Scientist: The target is a KTSC domain-containing protein from an unclassified Pseudomonas: MQRYKNLSGESGVIAFEIREGAILIEFHDQSLYLYNTEKPGTAALAQLQKLANAGQGLNSYITRHIGKNYFDKIR

The starting nanobody, numbered sequentially, is: QVQLVETGGGLVQAGGSLRLSCAASGSTSSIDYAGWFRQAPGKEREFVATINKDGSYTYYADSVKGRFTISRDNGKNMVYLQMHSLKPEDTAIYYCAASYVGIARSTDDVDYWGQGTQVTVSS

The predicted pose of the binder on its target:
């Protein structure tokens, strides 16, 4: 898992892992979510990967555009 | 959709205590994260506290840490903010907040807001 930069200082995201066709996102409560080309889909996944690397806007993008449409909650 | 209604606000003297309540109704089964924000006159709405679904994780703004406690009762769809050692700077409208995913610490990460309850702390 790569540390999320959290440039705003206010994000609940702590880490992520980019995979081919997927991303894992970990939050401060240690919850872990899997996003892929099935859920939320290719376009949203690309945005998640972009914002994860940017270190800003990831959590708000999930809130506004994805909601509960993750593929799986690992833990 | 989800509706959030805050109660428990009021006027209190510095050093006093208040307990805020937030009643959630509607499609609440997928709301995993809850929190409190506040807005003082002329200021931006700011984070106060957040709690995850089972209450195993809580997080507080530095300005309230040690004085405020967030808790929840999922059987009643209630979220609480117990406030102690209140200061005039705690005067604000307090808003209940909820989100589906993630720990909401920014206004941009909140899916639902309540209408707010006024807390006024006199010196």
């Amino acid at each position: 898992m790569q540390r999320y930069k959290n440039l705003s200082g206010e994000s609940g995201v702590i880490a992520f892992e980019i995979r081919e066709g997927a991303i894992l996102i970990e939050f401060h409560d240690q919850s872990l979510y899997l996003y892929n080309t099935e859920k939320p889909g290719t376009a949203a996944l690309a945005q998640l990967q972009k914002l994860a690397n940017a270190g800003q806007g990831l959590n708000s993008y999930i809130t506004r555009h994805i909601g509960k449409n993750y593929f799986d909650k690992i833990r | 959709q989800v509706q959030l209604v805050e109660t428990g606000g009021g006027l209190v003297q510095a050093g006093g205590s208040l307990r805020l309540s937030c009643a959630a109704s509607g499609s609440t089964s997928s709301i995993d994260y809850a929190g409190w924000f506040r807005q003082a006159p002329g200021k931006e709405r700011e984070f106060v506290a957040t709690i995850n679904k089972d209450g195993s994780y809580t997080y507080y703004a530095d300005s309230v840490k040690g004085r405020f406690t967030i808790s929840r009762d999922n059987g009643k769809n209630m979220v609480y903010l117990q406030m102690h050692s209140l200061k005039p700077e705690d005067t604000a409208i307090y808003y209940c907040a909820a989100s589906y995913v993630g720990i909401a610490r920014s206004t941009d990460d909140v899916d639902y807001w309540g209408q707010g309850t006024q807390v006024t702390v006199s010196s």

Colleague: All structures and binding effects here are computed estimates, untested by experiment.

Scientist: Does N52Q reduce the binder's affinity?

Colleague: Yes, predicted affinity falls sharply. Asn52 in CDR2 only grazes the target's Asp29, yet with the longer glutamine no reliable complex emerges. So faint a contact doesn't explain the loss.

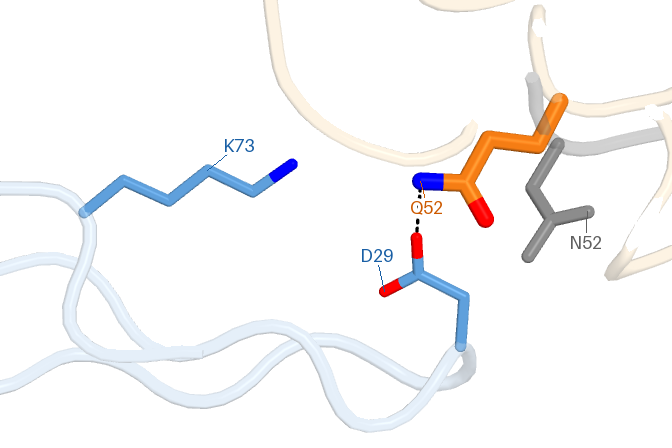
N52Q beside target Asp29 and Lys73, with old side chains gray, new ones orange and target residues blue. Here and below, any dashes link polar atoms that lie close in one sampled model; only those that persist from model to model count as bonds in the text.

Scientist: With D111A, would you call the binder stronger or weaker?

Colleague: Stronger, by prediction, so it becomes the parent. Either side chain at this CDR3 position just brushes target Thr63. The benefit may be indirect: binder Asp32 gains a salt bridge to target Lys68, and binder Tyr57 a hydrogen bond to target His28.

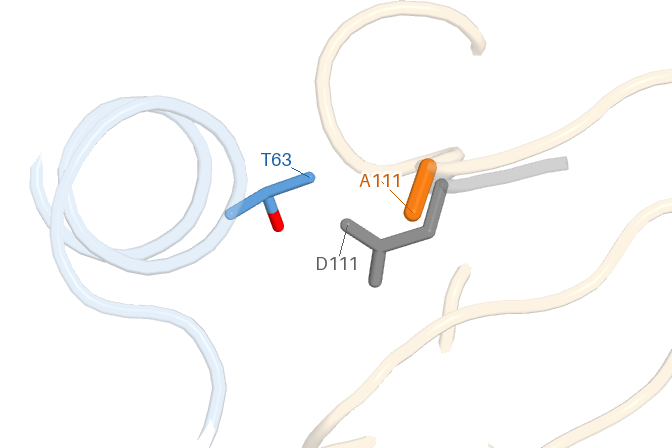
D111A near target Thr63.

Scientist: Claim: S99T/I103V/S106G and the parent bind about equally. True or false?

Colleague: False; the variant is predicted to bind better and carries forward. In CDR3, Val103 trades isoleucine's contact with target His28 for Asp29 and a backbone hydrogen bond to target Asn59. Flexible Gly106 turns a faint contact with target Glu10 into a backbone-to-backbone bond, and Thr99 now skims target Thr63. No swap can be credited individually.

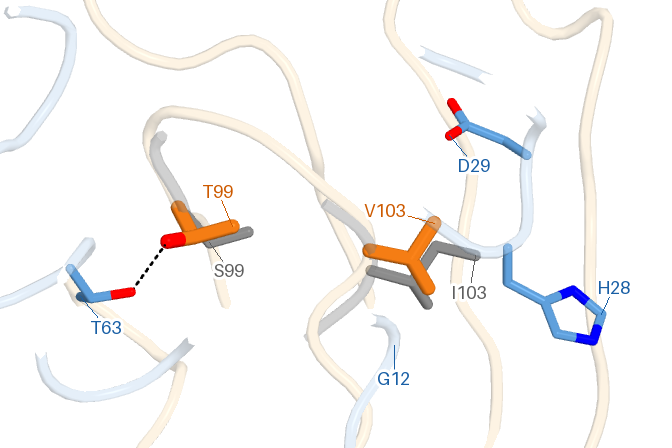
I103V and S99T with target Gly12, His28, Asp29 and Thr63.

Scientist: I'm worried S30K/Y57G/Y59F/G102D might wreck binding. Should I be?

Colleague: Yes, predicted binding is far worse, with no dependable pose. Gly57 removes the CDR2 ring lying against target His28 and Asp29. Asp102 puts a charge in CDR3 beside target Phe27 and Tyr33. Either could hurt, though the other swaps may contribute.

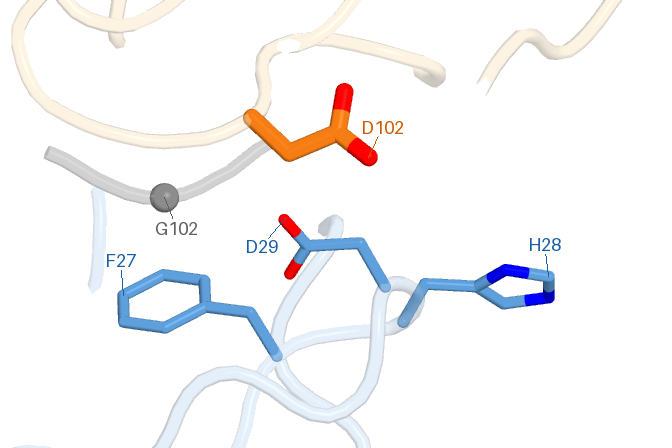
G102D laid onto the parent's pose, with target Phe27, His28 and Asp29.

Scientist: Does N52K/Y57N/R105H lower affinity?

Colleague: Yes, greatly, in the model. Lys52 approaches the target's Lys73, suggesting repulsion. Asn57 loses tyrosine's packing and hydrogen bond on target His28, although His105 in CDR3 now rests there. The salt bridge to target Lys68 also goes.

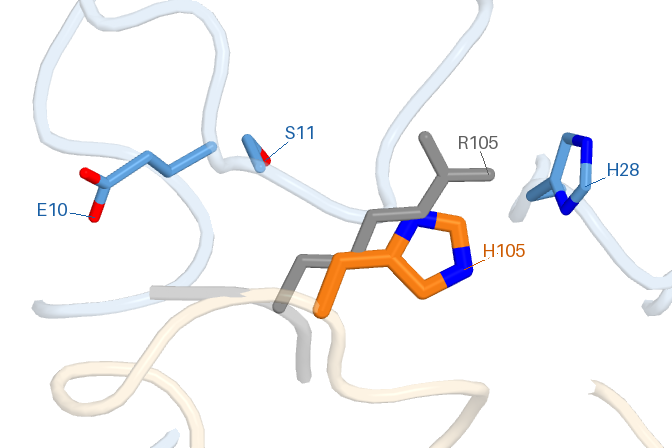
R105H with target Glu10, Ser11 and His28.

Scientist: Would S30Q/Y57H/D109L make a stronger or weaker binder?

Colleague: Much weaker, as computed, with no convincing complex. Asp109 in CDR3 hydrogen-bonds to target Asn59 and the Ser60 backbone, which leucine's side chain cannot do. Binder Tyr57 is replaced too, so the cause is uncertain.

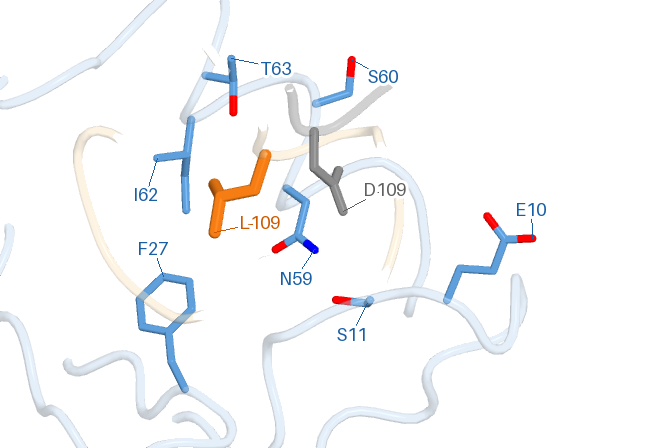
D109L with target Glu10, Ser11, Phe27, Asn59, Ser60, Ile62 and Thr63.

Scientist: D32N/Y33F/D108A binds about as well as the parent: true or false?

Colleague: False; it is expected to bind far worse. Neutralizing Asp32 in CDR1 and Asp108 in CDR3 breaks salt bridges to target Lys68 and Arg64. Binder Phe33 still leans on target Asp29 but lacks the hydroxyl to bond with it. These polar losses plausibly add up.

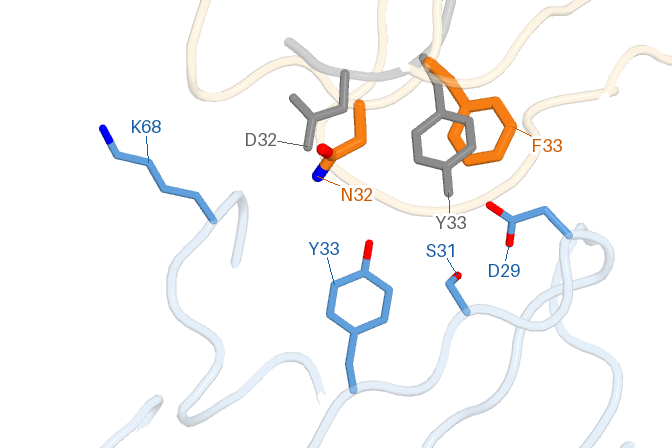
Y33F and D32N with target Asp29, Ser31, Tyr33 and Lys68.

Scientist: Should I worry about Y33N/Y57R/Y59G/R105K?

Colleague: Yes, modelled binding worsens greatly. Asn33 keeps a hydrogen bond to target Asp29, and Arg57 bonds to target Gln30 and the Asp29 backbone. But both CDR2 rings leave target His28, and the salt bridge to target Lys68 disappears. The new bonds apparently cannot compensate.

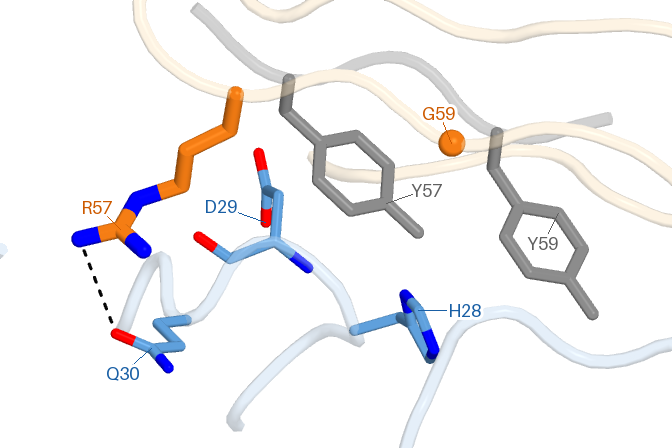
Y57R and Y59G with target His28, Asp29 and Gln30.

Scientist: Does Y33S/N52R/D109Q reduce affinity?

Colleague: Yes, predicted affinity decreases. Arg52 gains a salt bridge to target Asp29, and Gln109 reaches the target backbone at Glu10 and Gly12. Those gains may be outweighed as Ser33 lets go of target Asp29, Gln109 loses the bond to target Ser60, and binder Val103 its bond to target Asn59.

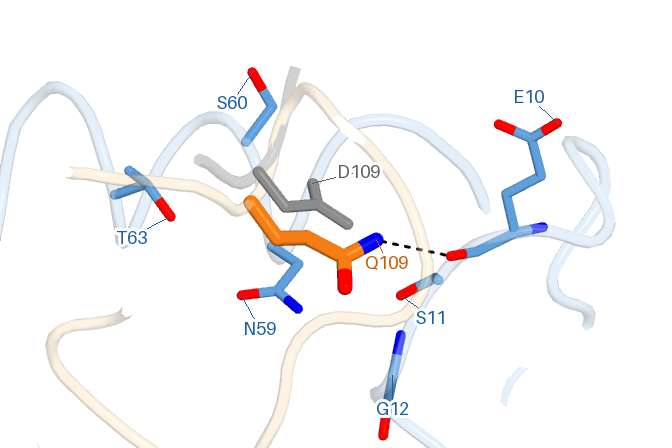
D109Q with target Glu10, Ser11, Gly12, Asn59, Ser60 and Thr63.

Scientist: Is Y33W/Y57F/G106H stronger or weaker?

Colleague: Weaker, the prediction says. Trp33 and Phe57 keep their packing but lose hydrogen bonds to target Asp29 and His28, respectively. His106 still bonds to target Glu10, though no longer backbone to backbone. Ring bulk alone seems insufficient.

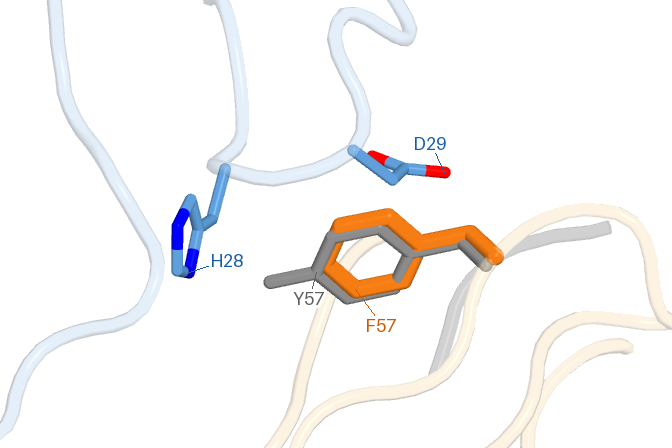
Y57F with target His28 and Asp29.

Scientist: Claim: Y59Q/Y100D/V110T matches the parent. True?

Colleague: False; computed binding is far worse. Gln59 comes away from target His28. In CDR3, Asp100 retains tyrosine's contact with target Lys68 but not Gly67, while Thr110, like valine, hardly meets target Thr63. Losing both rings is a plausible cause.

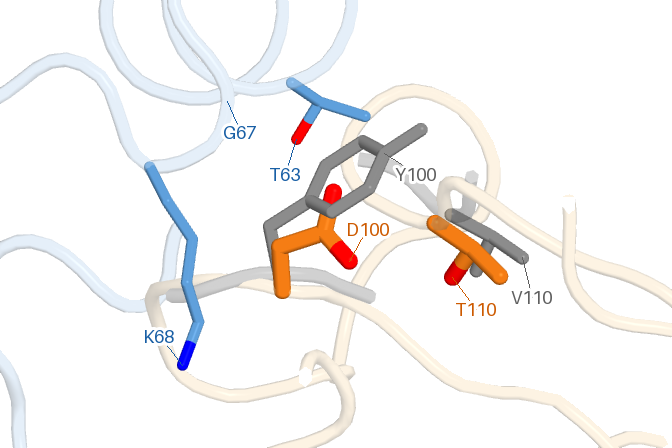
Y100D and V110T with target Thr63, Gly67 and Lys68.

Scientist: Might D109E wreck binding?

Colleague: No, it is predicted to enhance it, and becomes the parent. Glutamate gives up aspartate's bond to target Ser60 but keeps those to target Asn59 and Thr63, adding bonds to Ser11 and the Gly12 backbone. Its extra carbon seems to let it span the target's loop and helix. Binder Asp108 takes over bonding to Ser60.

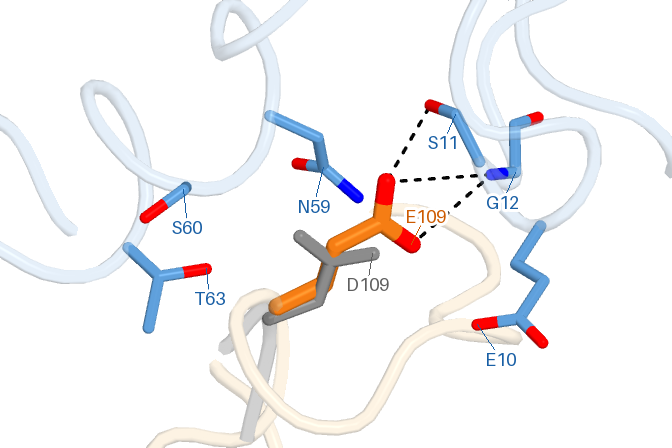
D109E with target Glu10, Ser11, Gly12, Asn59, Ser60 and Thr63.

Scientist: Does V110A cost affinity?

Colleague: Yes, modelled affinity drops. Both side chains scarcely reach target Thr63, and binder Thr99 even gains a hydrogen bond to it, so the contacts offer no explanation.

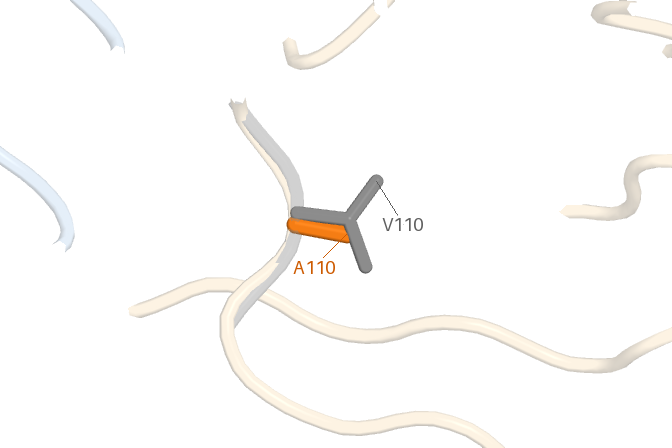
V110A, with no target residue close enough to draw.

Scientist: Would I31L/D32Y/V110A be stronger or weaker?

Colleague: Weaker, by prediction. Tyr32 exchanges the salt bridge to target Lys68 for a hydrogen bond to target Asp29 and packing against Lys73. Binder Tyr33 loses its hold on Asp29, perhaps displaced by the neighboring ring. Position 31 in CDR1 has no lasting target contact either way.

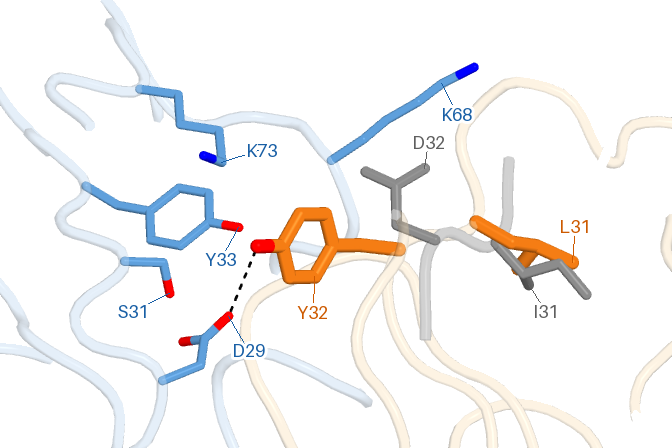
D32Y and I31L with target Asp29, Ser31, Tyr33, Lys68 and Lys73.

Scientist: D32Y/Y33G/A104I/V110A and the parent bind about equally: true or false?

Colleague: False; the variant is predicted to bind better and is the new parent. Tyr32 again replaces the salt bridge, but now both bonds to and packs against target Asp29, as does binder Asn52. Gly33 and CDR3's Ile104 make no stable target contact. Removing the ring at 33 may make room for Tyr32, but this differs from the previous trial at 31 and 104 too.

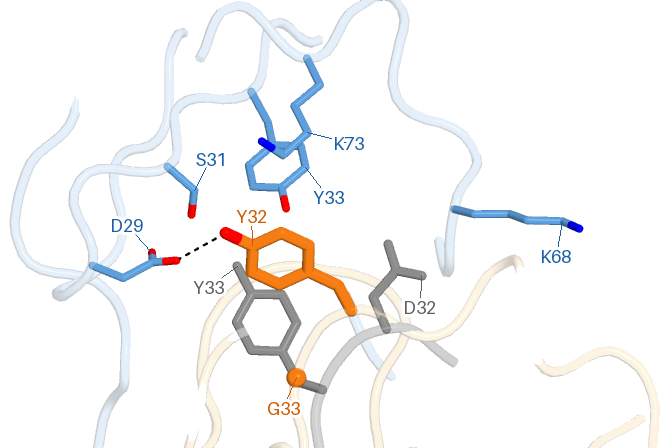
D32Y and Y33G with target Asp29, Ser31, Tyr33, Lys68 and Lys73.

Scientist: Should Y32N/V101L/G102F/D108T worry me?

Colleague: Yes, predicted binding deteriorates badly, with no trustworthy pose. Asn32 removes the ring against target Asp29 and Lys73. In CDR3, Val101 nestles against target Phe27, Tyr33 and Tyr70, while Gly102's backbone bonds to that Tyr33. Larger side chains may crowd this patch, though no swap is isolated.

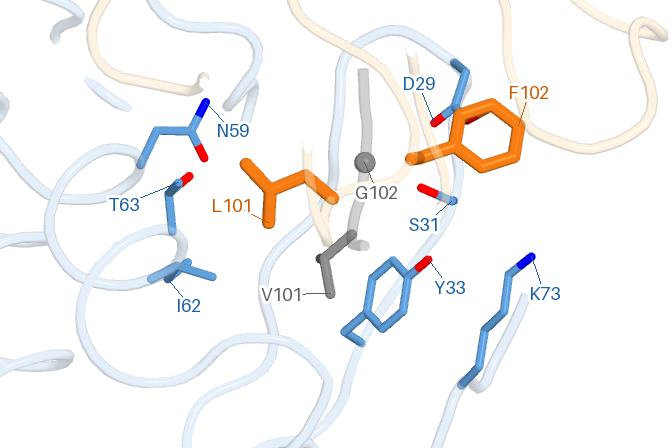
V101L and G102F with target Asp29, Ser31, Tyr33, Asn59, Ile62, Thr63 and Lys73.

Scientist: Does N52Y/D108N/E109H reduce affinity?

Colleague: Yes, steeply in the model, which finds no settled complex. The swaps replace Asn52 against target Asp29, Asp108 against target Ser60, and Glu109 between target Ser11 and Asn59. The bulkier rings probably cannot reproduce the parent's hydrogen bonds.

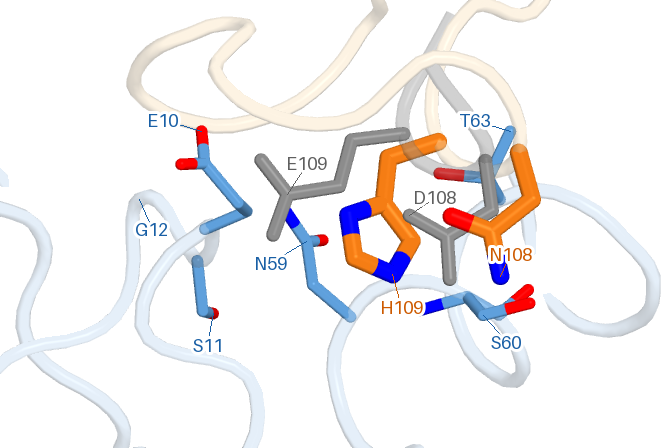
E109H and D108N laid onto the parent's pose, with target Glu10, Ser11, Gly12, Asn59, Ser60 and Thr63.

Scientist: Which design is best overall?

Colleague: The one carrying D32Y/Y33G/S99T/I103V/A104I/S106G/D109E/V110A/D111A, predicted to bind far better than the start, with a confidently modelled interface: QVQLVETGGGLVQAGGSLRLSCAASGSTSSIYGAGWFRQAPGKEREFVATINKDGSYTYYADSVKGRFTISRDNGKNMVYLQMHSLKPEDTAIYYCAATYVGVIRGTDEAAYWGQGTQVTVSS

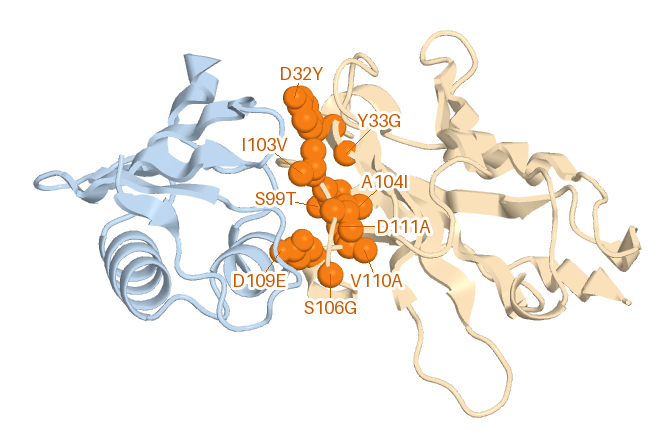
The final complex, target pale blue and binder pale orange, with side chains changed from the start as orange spheres.

Scientist: What does this target want from a binder?

Colleague: The predictions favor a CDR3 with glutamate at 109, bridging target Ser11, Gly12 and Asn59, and small residues alongside: Val101 on the target's aromatic patch, Val103 against target Gly12 and Asp29, and glycines at 102 and 106 bonding through their backbones. Binder Tyr100 covers target Gly67 and Lys68, and Asp108 meets target Ser60.

Around the target's His28 and Asp29, they favor rings and neutral hydrogen bonders: binder Tyr57, Asn52, and Tyr32 accompanied by Gly33. They disfavor enlarging Asn52 and, on evidence from combined swaps only, stripping tyrosines from 57, 59 or 100, filling in Gly102, or removing the acid at 108 or 109.